Fitting a nanobody to the aromatic and polar surface of ClpS

A surface that mixes exposed aromatic rings with polar groups poses two problems at once. A binder has to cover the rings with something nonpolar, and it has to replace the hydrogen bonds that neighbouring groups lose when water is pushed aside. The site considered here, on the Clp protease adaptor ClpS from the Bacteroidota/Chlorobiota group, set phenylalanines among histidines and acidic residues, across helices and an adjoining loop.

Target sequence: MTQANKPASTEETLELEDVETSASEPWRVILYNDEDHTFEEVIAQLIKAIQCTREKASQLTFEVHHHGSAVVYEGEFDKALRVKAILEEIDLITEIKG

Starting nanobody (VHH), 117 residues: QLQLVESGGGLVQAGGSLRLSCTASGSLYLMGWFRQGPGKEREFVASILSNGGSTYYVDSVKGRFTISRDNAKNTLYLQMNSLKSEDTAVYYCAANPSESLTSYLHWGKGTRVTVSS

Here is the predicted structure of the unmutated complex.
Amino acid sequence: MTQANKPASTEETLELEDVETSASEPWRVILYNDEDHTFEEVIAQLIKAIQCTREKASQLTFEVHHHGSAVVYEGEFDKALRVKAILEEIDLITEIKG
Amino acid sequence: QLQLVESGGGLVQAGGSLRLSCTASGSLYLMGWFRQGPGKEREFVASILSNGGSTYYVDSVKGRFTISRDNAKNTLYLQMNSLKSEDTAVYYCAANPSESLTSYLHWGKGTRVTVSS
């Protein structure tokens, strides 16, 4: 009576890590205009979120104001989630698109 | 009531230069230039903040147009160099006294720029 009773659970959950992102397009964080914030508030939060220069943050804020939205980050999903979270600390309106 | 008065428009040959001015009757936070070409929607050209002097341009004018302001005179300028026929438009001065990301609230009557070939 031989018993090899070692059923390995070989059923793995499908993990869709960032493979699709690296194979197609980078993830984008989009910041939308809203009238409840000032230019300086948005500029400061962008510097915090994407660690850019004040000049870059100003350009993005102008873009948001004049075009209704701007892509403020393009890259890896984990970083996009962190950027979105930081921007939303002051109730900025954001979206992640792939 | 805040008033914006543009001047400096005219007829110029392609490759030429013009300088537009806009005098405001009061102090303003955000000022900018817009334009409307024949049969087109009004479009943004350039803007400038009162403090720090941060500027922003539409791509089609980068390197050719320079926005500036003289806060002591409440005057906004647009230096337009290397003009193209596509720059033909009525140019409007616009302003927002608020630091908020609201729409421009005040508009001038416009000054016409015609670029001939």
């Amino acid at each position: 009576m031989t018993q090899a009773n070692k059923p390995a659970s070989t059923e793995e959950t499908l993990e869709l890590e960032d493979v699709e992102t690296s194979a197609s397009e980078p993830w984008r964080v989009i910041l939308y205009n809203d009238e409840d914030h000032t230019f300086e508030e948005v500029i400061a939060q962008l510097i915090k979120a994407i660690q850019c220069t004040r000049e870059k943050a100003s350009q993005l804020t102008f873009e948001v104001h004049h075009h209704g939205s701007a892509v403020v980050y393009e890259g890896e999903f984990d970083k996009a989630l962190r950027v979105k979270a930081i921007l939303e600390e002051i109730d900025l309106i954001t979206e992640i698109k792939g | 009531q805040l008033q914006l008065v543009e001047s400096g428009g005219g007829l110029v040959q392609a490759g030429g230069s013009l300088r537009l001015s806009c005098t405001a009757s009061g102090s303003l936070y955000l000022m900018g230039w817009f334009r409307q070409g024949p049969g087109k929607e009004r479009e943004f050209v350039a803007s400038i903040l009162s403090n720090g002097g941060s500027t922003y341009y539409v791509d089609s004018v980068k390197g050719r147009f320079t926005i500036s302001r003289d806060n002591a005179k409440n005057t906004l300028y647009l230096q337009m160099n290397s003009l193209k026929s596509e720059d033909t438009a009525v140019y409007y001065c616009a302003a927002n006294p608020s630091e908020s990301l609201t729409s421009y609230l005040h508009w001038g009557k416009g000054t016409r720029v015609t670029v001939s070939s």

All structures and binding effects described here were computed, and none was measured. Residues are numbered sequentially along each chain, without an antibody numbering scheme.

In the starting model, the binder's Y29 and L30, in CDR1, lay against target F39. Residues in and around CDR2 met the target helix carrying F62 and H66, while CDR3 reached from the target's loop around H37 across to H65 and H66. Each variant was made from, and compared with, the best design so far, called the baseline.

Variant 1. Y56W enlarged an aromatic residue just past CDR2, where the tyrosine had rested against target F62, E63 and H66 and hydrogen-bonded to H67. The variant was predicted to bind far less tightly than the baseline, so Y56 stayed. No reliable binding arrangement emerged. Tryptophan is bulkier and lacks the tyrosine hydroxyl, so it may have spoiled both the fit and the hydrogen bond.

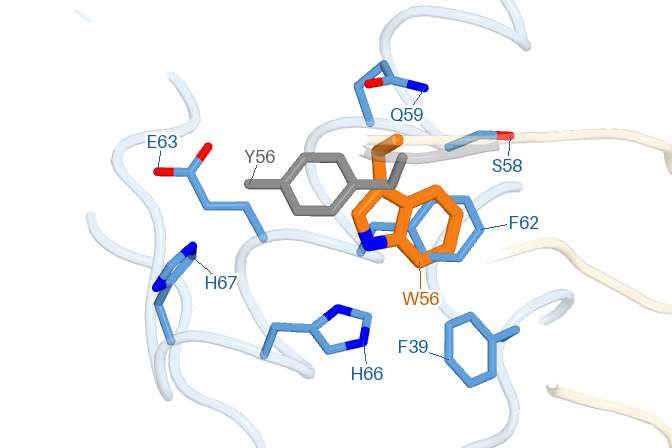
Y56W laid onto the earlier design's pose, with the old side chain in gray, the new one in orange, and target residues including F62, E63, H66 and H67 in blue. Each close-up shows one of several predicted models, with close polar atoms joined by dashes; the discussion ignores those that don't recur across predictions.

Variant 2. S103P replaced a CDR3 serine that only grazed target E35. With this mutation, the target was expected to be held much more tightly, and the variant became the baseline. The proline also just brushed E35, so its own contacts did not explain the gain. Because its ring restricts the backbone, proline may have steadied the loop in a shape suited to binding.

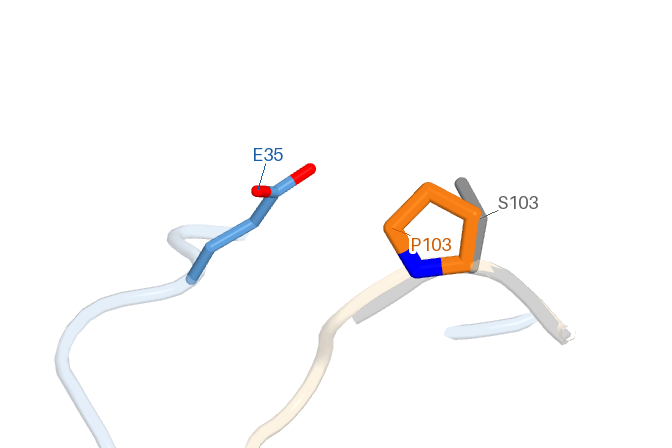
S103P beside target E35.

Variant 3. P103H exchanged that proline, with its light touch on target E35, for histidine. The result was a large decline in predicted binding, and proline was kept. Histidine made similarly marginal contact with E35, but the binder's L101 lost its packing against target N33 and T38. This suggested that position 103 helped to seat the residues near it.

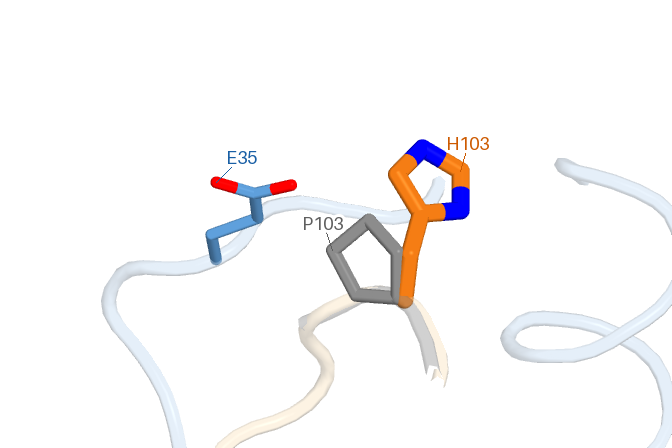
P103H beside target E35.

Variant 4. S47F put a large ring at the base of CDR2, where serine had scarcely reached target F62 and H66. This binder was computed to bind far more weakly than the baseline and was set aside. It could not be placed on the target with confidence, perhaps because the space beside the helix was too small for phenylalanine.

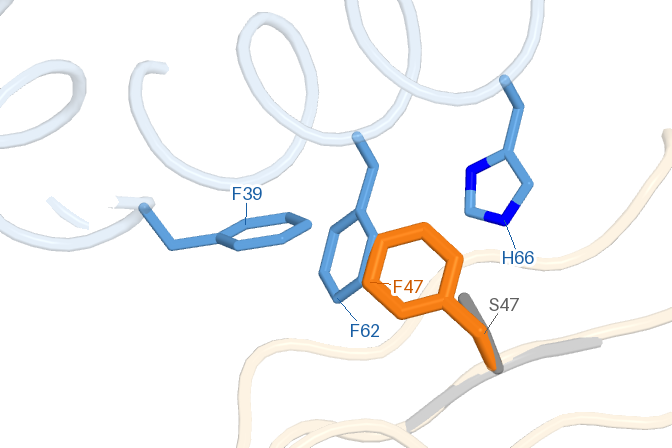
S47F laid onto the earlier design's pose, with target F39, F62 and H66.

Variant 5. G53I added a branched side chain to CDR2, at a glycine with no consistent target contact. The modelled complex was tighter than that of the baseline, and I53 was carried forward. Isoleucine made no lasting contact either, leaving the improvement without a direct explanation. An effect on the shape of the loop was one possibility.

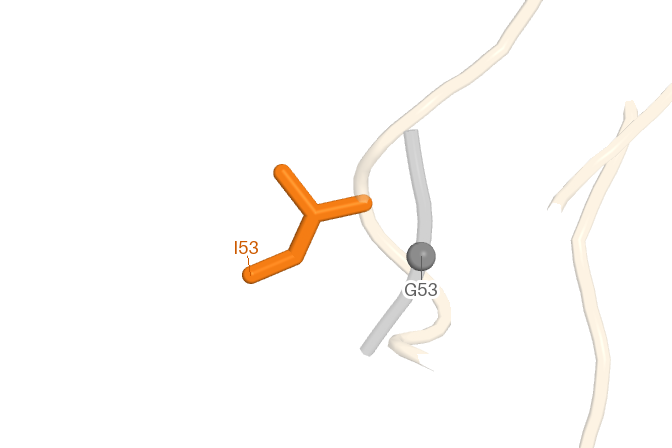
G53I, with no target residue close enough to be drawn.

Variant 6. S47G removed the small side chain that skimmed target F62 and H66. With glycine there, the target was predicted to be held more weakly, so serine remained. Glycine only grazed F62. The binder's S54 lost its packing on target F62 and its Y56 lost packing on target H66, although its L30 gained contact with F62. Since both a larger and a smaller residue fared worse, serine probably supported its neighbours without crowding them.

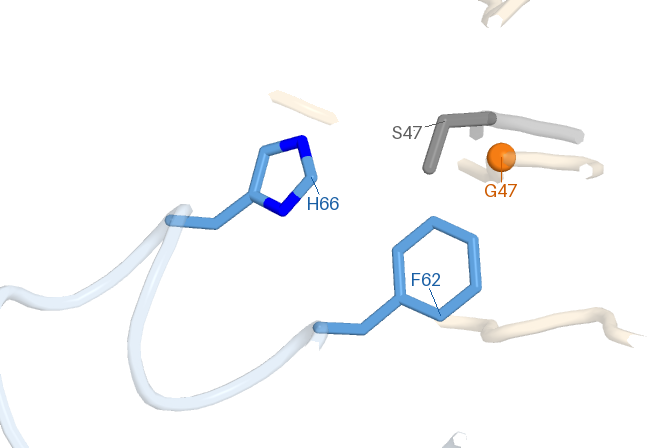
S47G near target F62 and H66.

Variant 7. E99Y/Y104Q changed two CDR3 residues. E99 had lain against target T38 and shared a backbone-to-backbone hydrogen bond with F39, while the binder's Y104 had packed against target H65 and H66 and hydrogen-bonded to the latter. The pair brought a steep decline in computed binding and was dropped. No dependable pose was found. Losing the ring beside the histidines was a plausible cause, but the effects of the two mutations could not be separated.

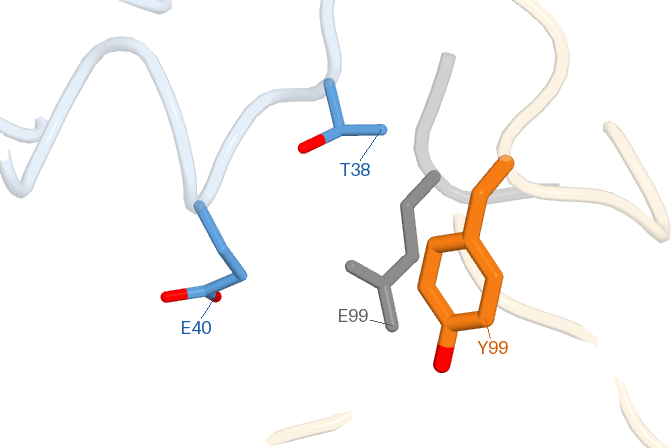
E99Y laid onto the earlier design's pose, with target T38 and E40.

Variant 8. P97R/L105E placed opposite charges toward the two ends of CDR3, replacing residues that had no steady hold on the target. This binder was predicted to bind more strongly than the baseline, and both mutations were kept. Neither new residue engaged the target consistently, but the binder's P103 now packed against target E35. The pair may have adjusted how the loop sat, though neither mutation could be credited alone.

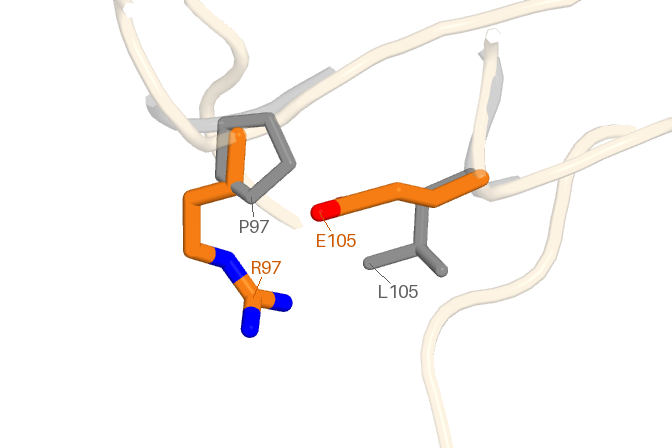
P97R/L105E, with no target residue close enough to be drawn.

Variant 9. L101H/Y104S altered the tyrosine beside target H65 and H66 together with a well-enclosed CDR3 leucine. That leucine had nestled among target N33, T38, F39, V42 and H65, with its backbone hydrogen-bonded to N33 and H37. The predicted complex was far weaker than that of the baseline, which stood unchanged. The binder's position became uncertain. A polar ring in the leucine's place, the loss of the tyrosine, or both could have been responsible.

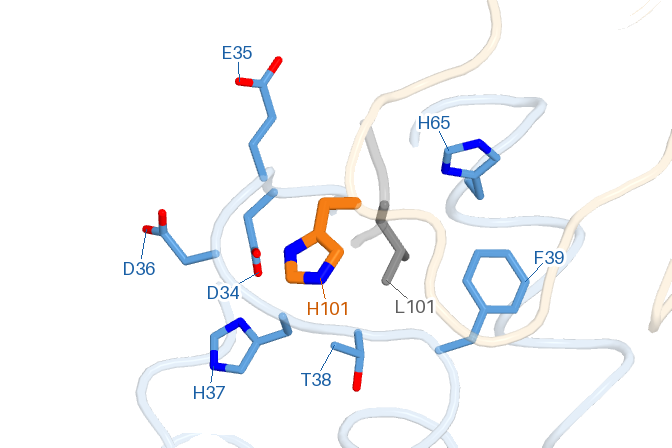
L101H among target residues including H37, T38, F39 and H65.

Variant 10. P103Y put tyrosine in place of the proline now resting on target E35. With this change, the target was expected to be held more weakly, and P103 stayed. Tyrosine made only glancing contact with target E35 and H65, and the binder's L101 lost its packing on target V42. Serine, histidine and tyrosine had all trailed proline, consistent with backbone restraint mattering more here than side-chain reach.

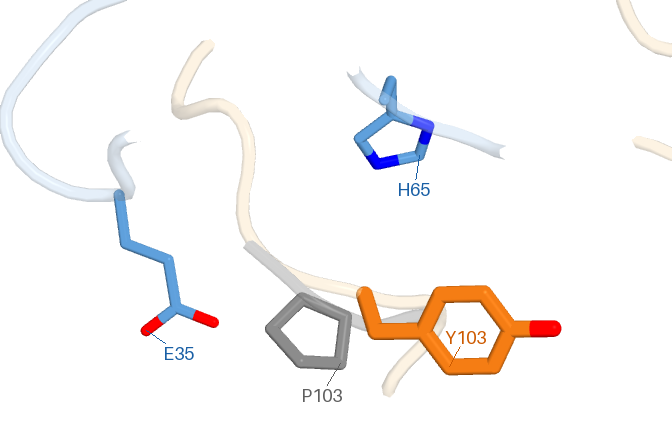
P103Y near target E35 and H65.

Variant 11. L49M/Y104S changed the CDR2 leucine that bridged target F39 and F62, and removed the ring that met target H65 and H66. What followed was a large drop in modelled binding, so neither mutation was retained. There was no trustworthy pose from which to read contacts. Serine probably could not cover the histidines, and whether the more flexible methionine added to the loss remained unknown.

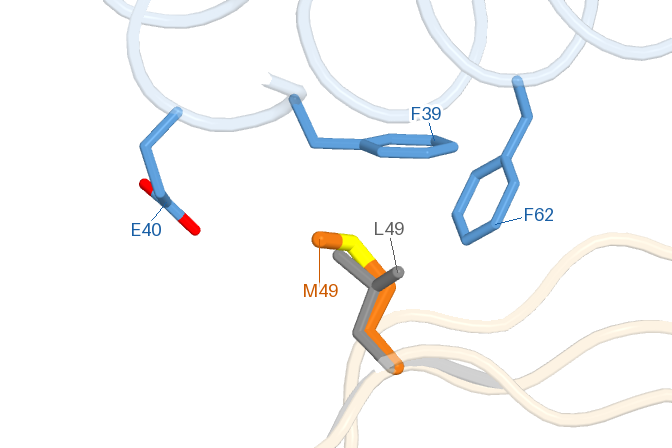
L49M laid onto the earlier design's pose, with target F39, E40 and F62.

Variant 12. L49I/Y56A reshaped the same leucine between target F39 and F62 and cut back the tyrosine that touched target F62, E63, H66 and H67. This binder was computed to bind much more weakly than the baseline and was discarded. It had no convincing placement on the target. Alanine offers neither a broad ring nor a hydroxyl, which may explain the loss, although isoleucine's branching near the backbone could also have contributed.

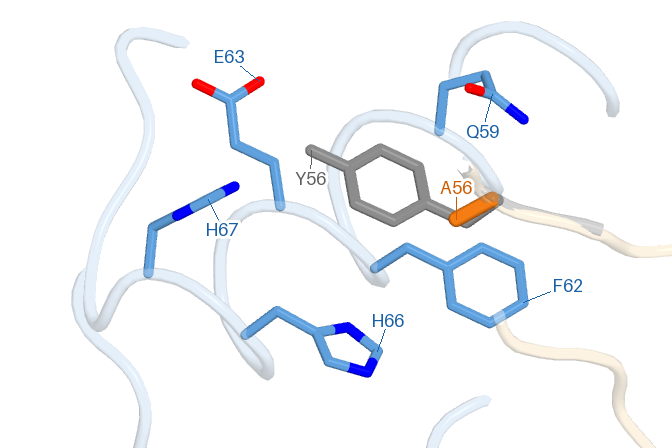
Y56A laid onto the earlier design's pose, with target Q59, F62, E63, H66 and H67.

Variant 13. Y29F removed the hydroxyl from a CDR1 tyrosine lying against target F39. The variant was predicted to bind about as tightly as the baseline, which kept Y29. Phenylalanine packed against the same target residue, suggesting that the ring supplied the contact and the hydroxyl added little.

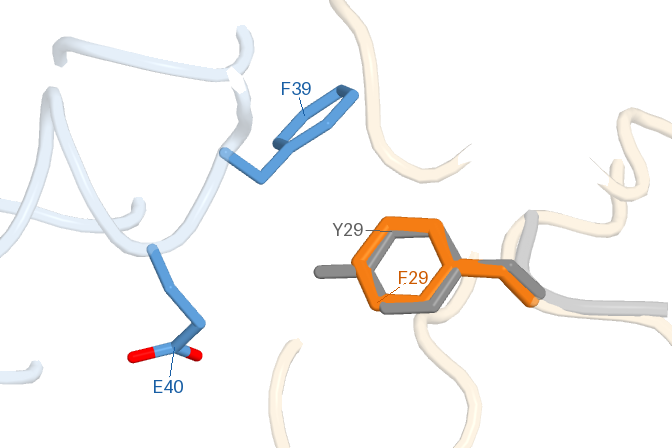
Y29F near target F39 and E40.

Variant 14. L49F, on its own, replaced the leucine spanning target F39 and F62 with an aromatic ring. With it, the target was expected to be held far more weakly, so leucine remained. Phenylalanine still touched both target rings, and the contacts alone did not account for the decline. Its larger, flatter shape may have fitted the space between them less well.

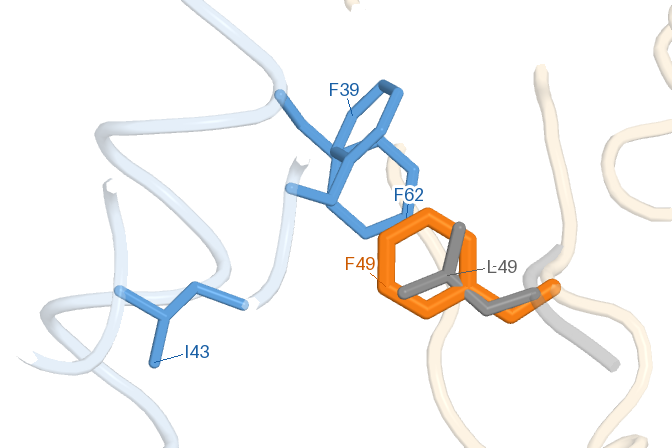
L49F near target F39, I43 and F62.

Variant 15. Y104N substituted a short amide for the tyrosine that covered target H65 and H66 and hydrogen-bonded to H66. The mutation produced a large decline in predicted binding and was not kept. Asparagine made no persistent target contact. The binder's L101 also lost its packing on target V42, and its T102 lost a backbone hydrogen bond to target H65. A new hydrogen bond from binder S47 to target H66 did not compensate. Changed alone this time, Y104 appeared both to grip the helix and to keep the rest of the loop in place.

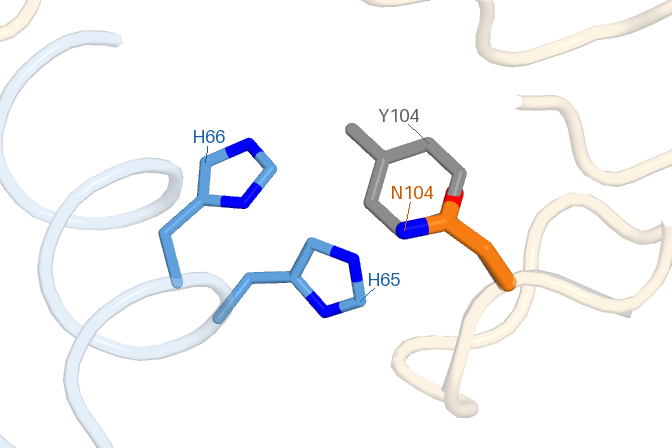
Y104N near target H65 and H66.

Variant 16. E99T/L101N changed the glutamate beside target T38 and the leucine enclosed by target N33, T38, F39, V42 and H65. This binder was modelled as binding far more weakly than the baseline and was set aside. Threonine preserved the packing on target T38 and the backbone bond to F39. Asparagine kept the backbone bond to target H37 and added another hydrogen bond to that residue's backbone, but it lost the bond to N33 and packed only against F39. Lost nonpolar packing at binder position 101 was the likelier cause, although the pair did not isolate it.

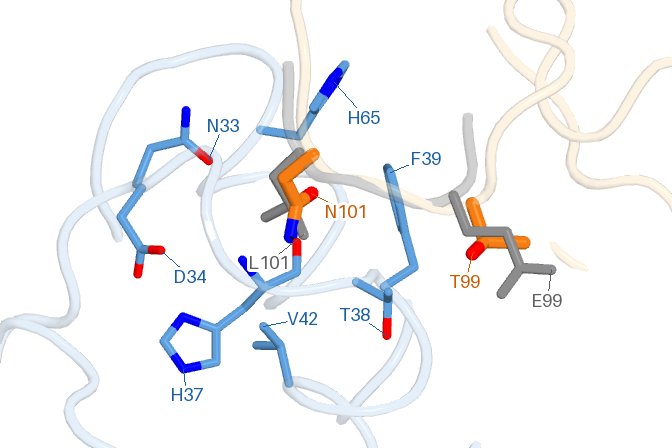
E99T/L101N among target residues including N33, H37, T38, F39, V42 and H65.

The best design overall was variant 8, carrying G53I/P97R/S103P/L105E relative to the start. It was predicted to bind far better than the starting nanobody, and its interface was modelled with confidence.

Final sequence: QLQLVESGGGLVQAGGSLRLSCTASGSLYLMGWFRQGPGKEREFVASILSNGISTYYVDSVKGRFTISRDNAKNTLYLQMNSLKSEDTAVYYCAANRSESLTPYEHWGKGTRVTVSS

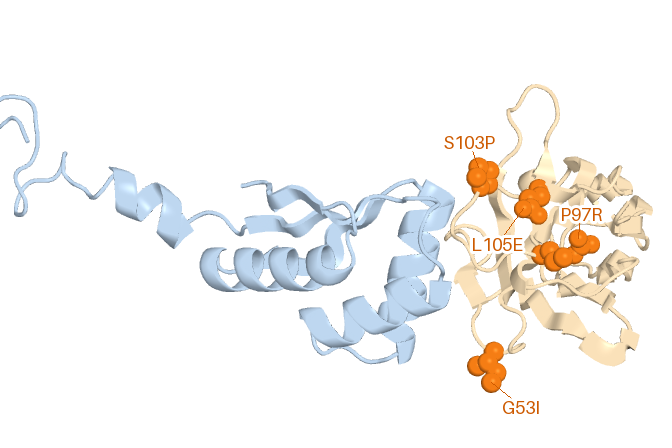
The whole final complex, with the target in pale blue, the binder in pale orange, and the side chains that differ from the start as orange spheres.

Taken together, the predictions favored a binder with two tyrosines on the target's histidine-rich helix. The binder's Y56 covered target F62, E63 and H66 and bonded to H67, while its Y104 covered target H65 and H66 and bonded to H66. Leucines suited the nonpolar spaces, with binder L49 between target F39 and F62, and binder L101 among target T38, F39, V42 and H65. The case for L101 rested on its contacts and on paired mutations. Backbone hydrogen bonds from binder T55, E99, L101 and T102 supported this core, and either tyrosine or phenylalanine served at binder position 29.

Around that core, the predictions favored proline at binder position 103, a small serine at 47, isoleucine at 53, and the R97 and E105 pair, all with little or no direct target contact. They argued against enlarging the side chains at 47, 49 or 56, reducing 47 to glycine, shortening 104 to a small polar residue and, less certainly, making 101 polar. Predicted binding was strongest when the central leucines and tyrosines were preserved and the loops around them were adjusted.